Reshaping a nanobody against a bacterial hydroxymethylglutaryl-CoA reductase

The starting design was a 122-residue nanobody, set with all three CDR loops against a bacterial hydroxymethylglutaryl-CoA reductase, or possibly one domain of it.

Target sequence: MVSIPPFLLRRLYVKGSLRRTDDGFEFQLRNQLGSGYARQMLPLKVNGKEVPLEQCSFSVDGQETPFTAVTPERPFTLALNRTTIVKVRGVPLEPGTHKVAMGFVVQGFGALSFDFTDVVS

Starting nanobody: EVQLVESGGGLVQPGRSLTLSCAASGFTASLVIMGWYRQAPGKQRELVAAILGGASGYADSVKGRFTISRDNAKNSIYLQMNSLRPEDTALYYCALVEYYITGDTARTYQYWGQGTQVTVSS

Computed backbone of the complex, before any changes:
Amino acid sequence: MVSIPPFLLRRLYVKGSLRRTDDGFEFQLRNQLGSGYARQMLPLKVNGKEVPLEQCSFSVDGQETPFTAVTPERPFTLALNRTTIVKVRGVPLEPGTHKVAMGFVVQGFGALSFDFTDVVS
Amino acid sequence: EVQLVESGGGLVQPGRSLTLSCAASGFTASLVIMGWYRQAPGKQRELVAAILGGASGYADSVKGRFTISRDNAKNSIYLQMNSLRPEDTALYYCALVEYYITGDTARTYQYWGQGTQVTVSS
């Protein structure tokens, strides 16, 4: 079975968008790959450590969707050429280089994942 | 039915450039990934560059030196290889993956070209 290469999926991440927030961090995704429906989110990993799903959400135009609200009955889609913010609470990032891994179950494709490394100042 | 026709390989000196071309025909899926693989003698075949939709990606060993592009009107992809090094010597294959999504399942079909040899030597 041929899966989508992780380095293509990595293109979802907007380079330079990883930044600290008051109680955690956030980063941006921009979908230029194609349409798909995520039916489940997998725990995000920061430097190899899992983040509970309940601490993560998507924000599109100020409207938030918790990772836990993404189900086969209520799938989430990244609109083509739209910016989606991923917000993570309760995980402070120190300045420096961090590796973030993101995984999700996409209708028709199964589990897909990618990671990126970027700098937080 | 699906055909991939590669061209552009050859013998070049280090530091020079080559452009590989691959023309694709006979696929019907609207969702396809096209890309370039290479296989050096005694090594495993490795993915070098791929393109899906408006996004392209590269293996770390070629990033900044190689550029993949697509001409949708000709159903063709190209690999511009700059600053070639002896370690880029390999048989380069064009590949295409069709994705057919029906409900909860996907059927995938992968196709390969015949390969075009790139040799970088003094």
């Amino acid at each position: 079975m041929v899966s989508i290469p992780p380095f293509l999926l990595r293109r979802l991440y907007v380079k330079g968008s990883l930044r600290r927030t008051d109680d955690g961090f956030e980063f941006q995704l921009r979908n230029q790959l194609g349409s798909g429906y995520a039916r489940q989110m997998l725990p995000l990993k920061v430097n190899g450590k899992e983040v509970p799903l309940e601490q993560c959400s998507f924000s599109v135009d100020g409207q938030e969707t918790p990772f836990t609200a993404v189900t086969p009955e209520r799938p989430f889609t990244l609109a083509l050429n739209r910016t989606t913010i991923v917000k993570v609470r309760g995980v402070p990032l120190e300045p420096g280089t961090h590796k973030v891994a993101m995984g999700f179950v996409v209708q028709g494709f199964g589990a897909l994942s990618f990671d990126f490394t970027d700098v937080v100042s | 039915e699906v055909q991939l026709v590669e061209s552009g390989g050859g013998l070049v000196q280090p530091g020079r450039s080559l452009t590989l071309s691959c023309a694709a025909s006979g696929f019907t899926a609207s969702l396809v990934i096209m890309g370039w693989y290479r296989q050096a003698p005694g090594k495993q075949r490795e993915l070098v560059a791929a393109i899906l939709g408006g996004a392209s990606g590269y293996a770390d060993s070629v990033k900044g030196r190689f550029t993949i592009s697509r001409d949708n009107a000709k159903n063709s992809i190209y690999l511009q290889m700059n600053s070639l090094r002896p370690e880029d010597t390999a048989l380069y294959y064009c590949a295409l993956v069709e994705y057919y999504i029906t409900g909860d399942t996907a059927r995938t079909y992968q196709y390969w070209g015949q390969g075009t040899q790139v040799t970088v030597s003094s």

Residues are numbered sequentially along each chain, not by an antibody scheme. The binder's CDR2 and framework L47 covered a largely hydrophobic patch formed by target I4, P5, F7, L8 and L33, with hydrogen bonds to target R11 and Q32. CDR3 lay against target V2 and Q107 to F109, while CDR1 touched target I4 and F109. All structures and outcomes here came from computation, not from an assay.

The A50M, G57M mutant was compared with the starting design, and its predicted binding was far worse. In CDR2, A50 had rested against F7 and L8 of the target's helix, which G57 only grazed. The mutant could not be placed reliably, perhaps because there was too little room for two long side chains.

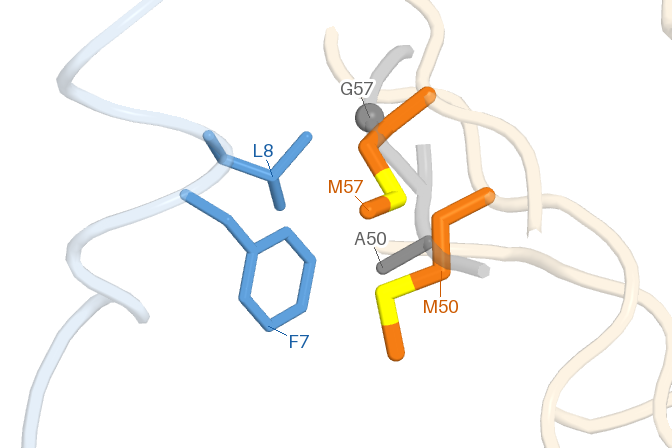
A50M and G57M beside target F7 and L8, with old side chains gray, new ones orange and target residues blue. Only one of the repeated predictions is pictured each time, with dashes for its possible hydrogen bonds; the description keeps to bonds found in a majority of the models.

The L31F, L52I form was predicted to grip the target about as tightly as the starting design. In CDR1, F31 kept the leucine's contact with target F109. In CDR2, I52 retained target L33 and exchanged I4 for L8. These hydrophobic swaps seemed tolerated but brought no net gain, despite new contacts elsewhere with target M1, and were not kept.

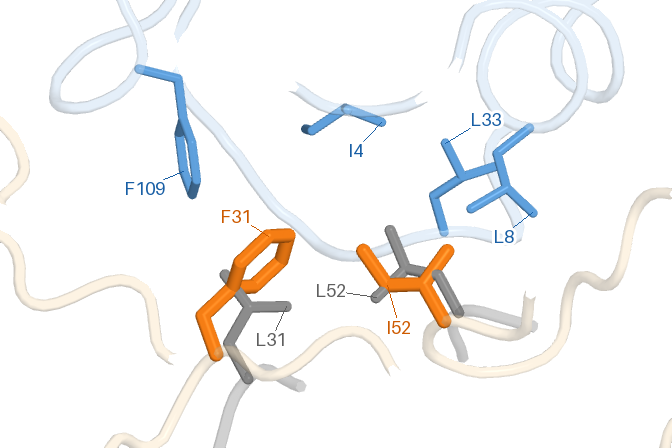
L52I and L31F with target I4, L8, L33 and F109.

A50I with Y99N was a likely setback for modelled binding. The branched I50 met target P5 instead of F7 and L8, while N99 in CDR3 still reached target F109, though without an aromatic ring. Either substitution could have been responsible.

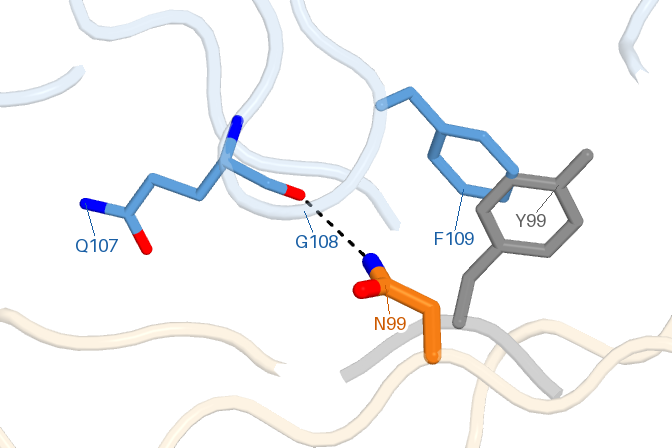
Y99N near target Q107, G108 and F109, with the old binder laid onto the new pose.

The computed verdict on G57I was greatly reduced binding. Where glycine had skimmed target F7 and L8, isoleucine left no dependable binding arrangement. This substitution alone was enough, suggesting that a bulky hydrophobic group fitted poorly beside the helix.

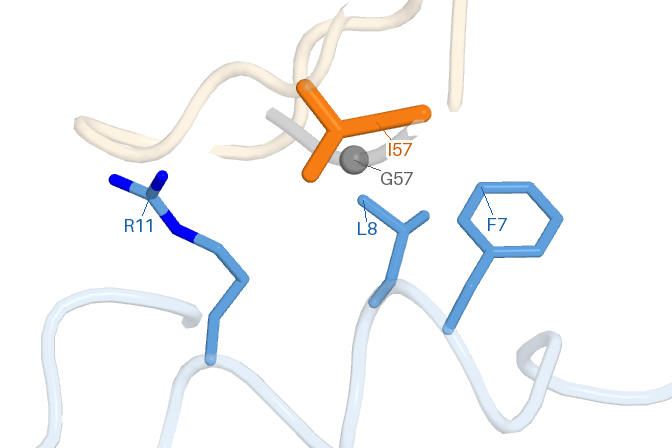
G57I beside target F7, L8 and R11.

With G53A and T108R in place, the nanobody was predicted to bind worse. Position 53 in CDR2 stayed at the fringe of target Q32 and L33. In CDR3, R108 pressed against target V2, which threonine had hardly reached, and binder Y99 and A106 gained contact there too. These added contacts did not explain the decline.

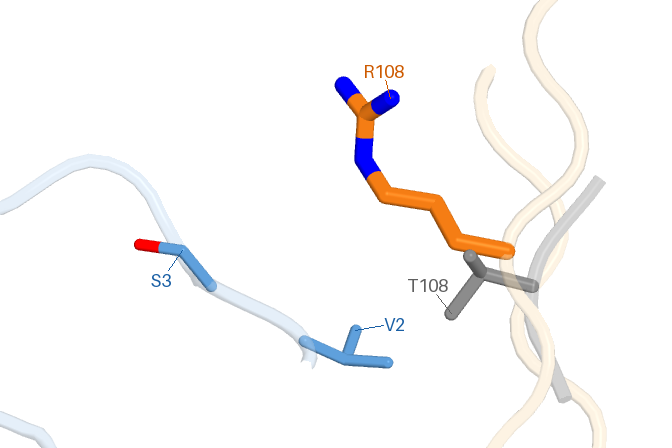
T108R beside target V2 and S3.

The Y58E, T108S mutant was weighed against the running best, still the starting design, and its predicted binding was better. Position 58 in CDR2 remained marginal to target F7. S108, however, formed a hydrogen bond to the backbone of target V2, and binder Y99 settled against the same valine. Losing threonine's methyl group may have let the hydroxyl approach, although neither substitution was tested alone. Both were carried forward.

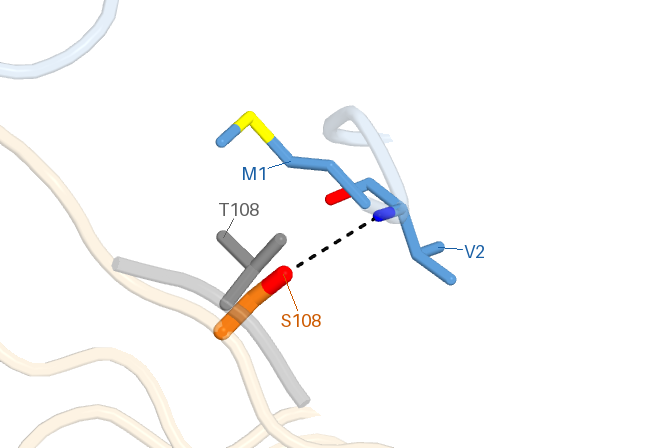
T108S beside target M1 and V2.

The G54L, Y99T form was expected to hold the target less tightly than this new running best. L54 in CDR2 kept the backbone hydrogen bond with target Q32 and added packing there. T99 still touched target F109 but lost the tyrosine's packing and hydrogen bond at target V2. Threonine was plausibly too short to span both sites, though G54L may also have contributed.

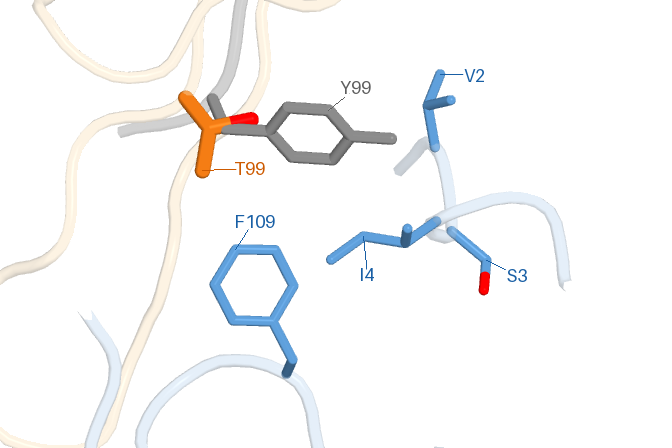
Y99T with target V2, S3, I4 and F109.

I33M with Q110M was a likely improvement in predicted binding. In CDR1, M33 reached target P5 and L8, where isoleucine had met I4. In CDR3, M110 offered target V2 a less polar partner than glutamine. Elsewhere, binder A59 met target F7, binder Y99 met target M1, and binder D60 formed a salt bridge with target R10, while some contacts with target R39, G108 and F109 lapsed. The flexible methionines may have allowed a better overall seating, and they entered the running best together.

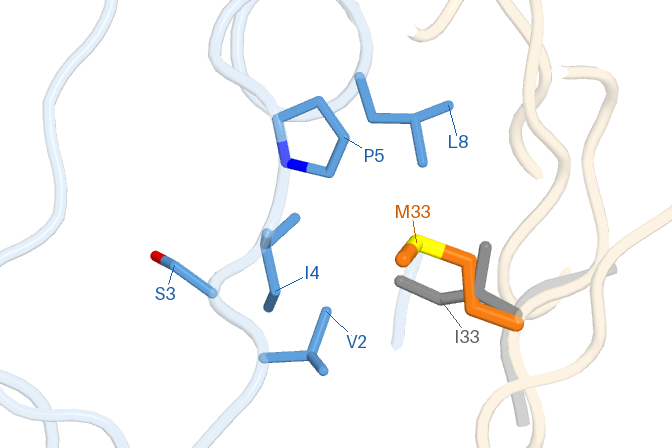
I33M with target V2, S3, I4, P5 and L8.

For M33I with V97L, the modelled verdict was reduced binding. The restored isoleucine scarcely reached target P5 and L8, and L97 in CDR3 lost the valine's steady contact with target V2. Both new residues were hydrophobic, so length and shape appeared to matter as well.

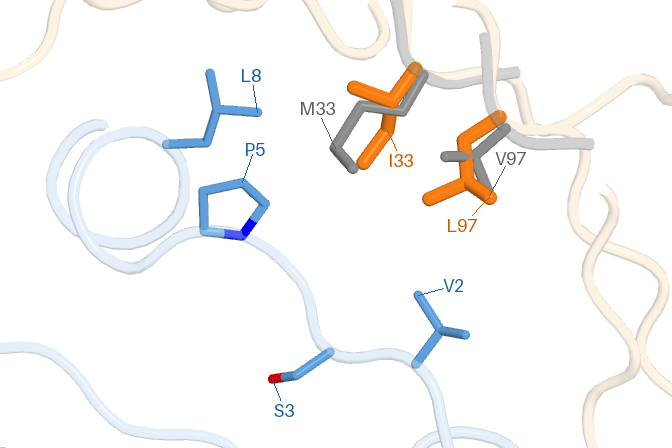
M33I and V97L with target V2, S3, P5 and L8.

Carrying A55I and T105R, the nanobody was expected to bind less well. In CDR2, I55 kept the alanine's contacts with target R11 and L33 and added Q32. Position 105 in CDR3 had no lasting contact before or after. The contacts left this loss unexplained.

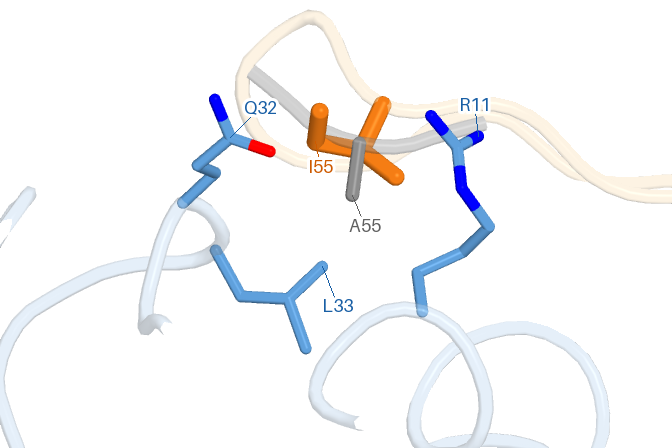
A55I with target R11, Q32 and L33.

V97N was assessed against the running best, and its computed binding was worse. Asparagine lost the contact with target V2, binder Y99 lost its hydrogen bond to that residue, and binder Y99 and A106 both released target M1. The compact, nonpolar valine therefore seemed to help hold the target's N-terminus against CDR3.

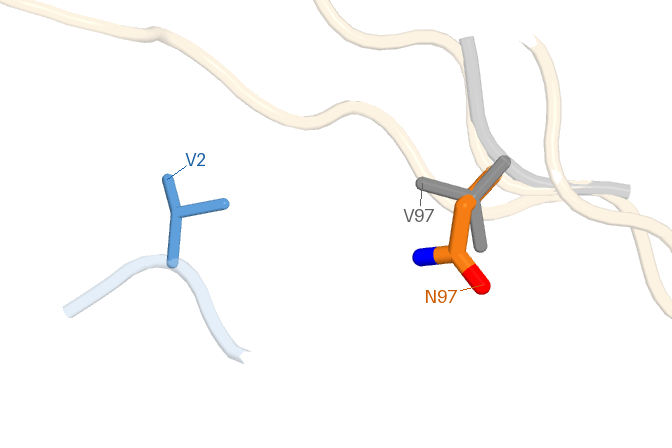
V97N beside target V2.

The L52A, A55I form was modelled as gripping about as tightly as the running best. A52 gave up the packing against target I4, while I55 spread beyond target R11 and L33 to L8, L12 and Q32. Bulk added at one CDR2 position may have offset bulk removed at the other. The pair was not retained.

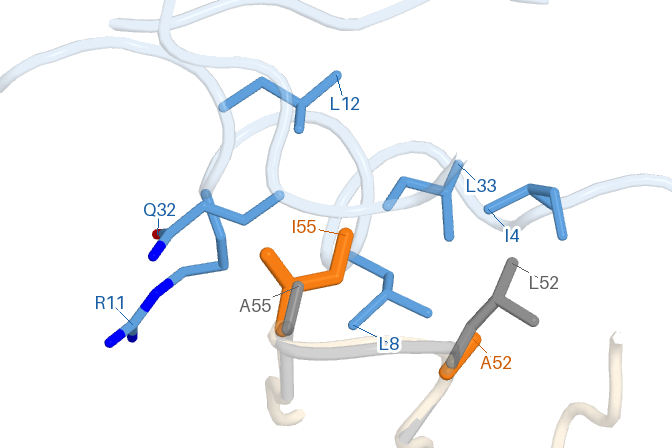
A55I and L52A with target I4, L8, R11, L12, Q32 and L33.

G57N was predicted to be an improvement. Glycine had only brushed target F7, L8 and R11, whereas asparagine nestled against them and hydrogen-bonded to the F7 backbone. Binder D104 regained a salt bridge with target R39 but lost a hydrogen bond to target Q107, and binder M33 and A50 released target L8. Unlike the isoleucine and methionine tried in the starting design, a small amide could apparently fill this space while satisfying a polar backbone group. G57N joined the running best.

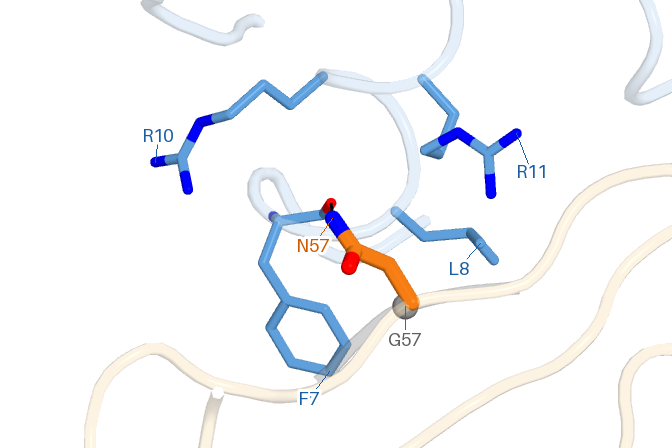
G57N with target F7, L8, R10 and R11.

The predicted verdict on A50W with A55F was sharply reduced binding. Binder A50 had lain against target F7, and binder A55 against target R11, Q32 and L33. With two aromatic groups in their place, no trustworthy complex emerged. Crowding was a reasonable explanation, particularly at position 50, where every enlargement had accompanied a loss.

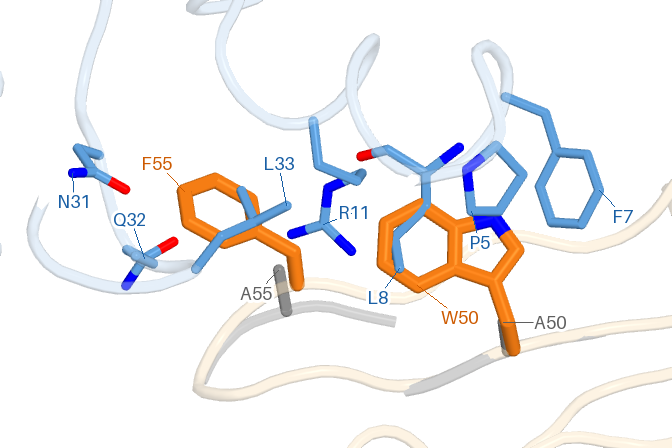
A55F and A50W laid onto the earlier design's pose, with target P5, F7, L8, R11, N31, Q32 and L33.

With S56D and V97T in place, the nanobody was predicted to bind more weakly. D56 in CDR2 preserved the backbone hydrogen bond to target R11 but gained no salt bridge. T97 lost hold of target V2, and CDR3 contacts with target M1 lapsed. The resemblance to V97N suggested that polarity at 97 was costly even in a valine-shaped residue, though the aspartate may have shared the blame.

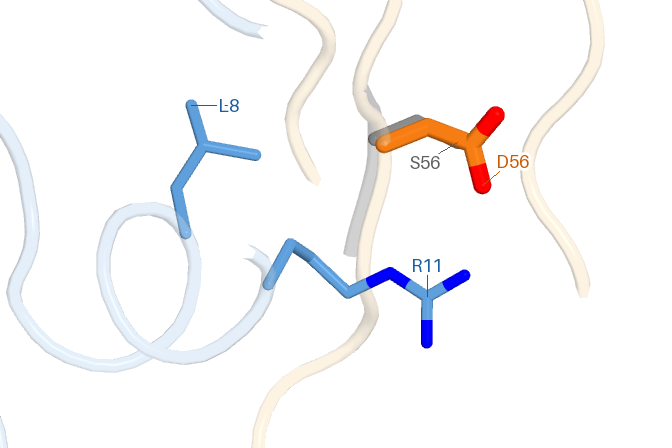
S56D beside target L8 and R11.

The L52A, S56D mutant was set against the running best, and its predicted binding was far worse. The nanobody shifted on the target. A52 met target L8 instead of I4 and L33, and D56 lost the hydrogen bond to target R11. Binder L47 left target P5 and F7, and binder G54 lost its bond with target Q32. Neither substitution had caused such a shift in its earlier pairing, so shrinking L52 without added bulk at 55 may have left CDR2 poorly anchored.

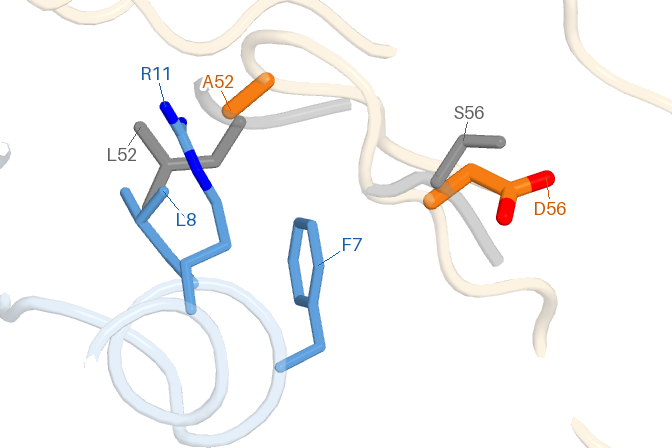
L52A and S56D near target F7, L8 and R11, with the old binder laid onto the new pose.

The best design overall combined I33M, G57N, Y58E, T108S and Q110M. It was predicted to bind far better than the starting design, with a confidently modelled interface.

Final nanobody: EVQLVESGGGLVQPGRSLTLSCAASGFTASLVMMGWYRQAPGKQRELVAAILGGASNEADSVKGRFTISRDNAKNSIYLQMNSLRPEDTALYYCALVEYYITGDTARSYMYWGQGTQVTVSS

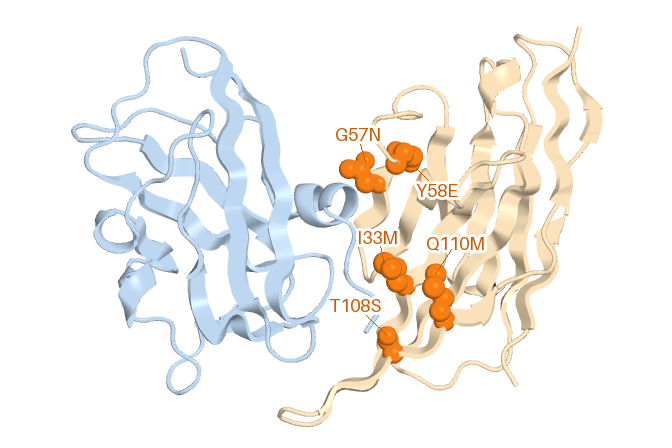
The whole final complex, with the target pale blue, the binder pale orange and side chains that differ from the start as orange spheres.

The predictions favored a binder that held both the target's N-terminus and the helix following it. Around target M1 and V2, they favored valine at binder position 97 and a tyrosine at 99 long enough to reach target F109 as well. A small hydrogen-bonding serine at 108 and methionine at 110 also suited target V2, as methionine at 33 suited target P5, although each arrived in a paired substitution. Along the helix, the preferred binder had a small A50, a hydrophobic residue at 52, and N57 bonding to the target's backbone. Binder L47, the backbone hydrogen bonds of G54 and S56, and salt bridges from D60 and D104 supported this core. The predictions argued against bulky hydrophobic residues at 57 and polar ones at 97. Less directly, through paired substitutions, they also argued against enlarging 50 or 97, shortening Y99, and placing aspartate at 56.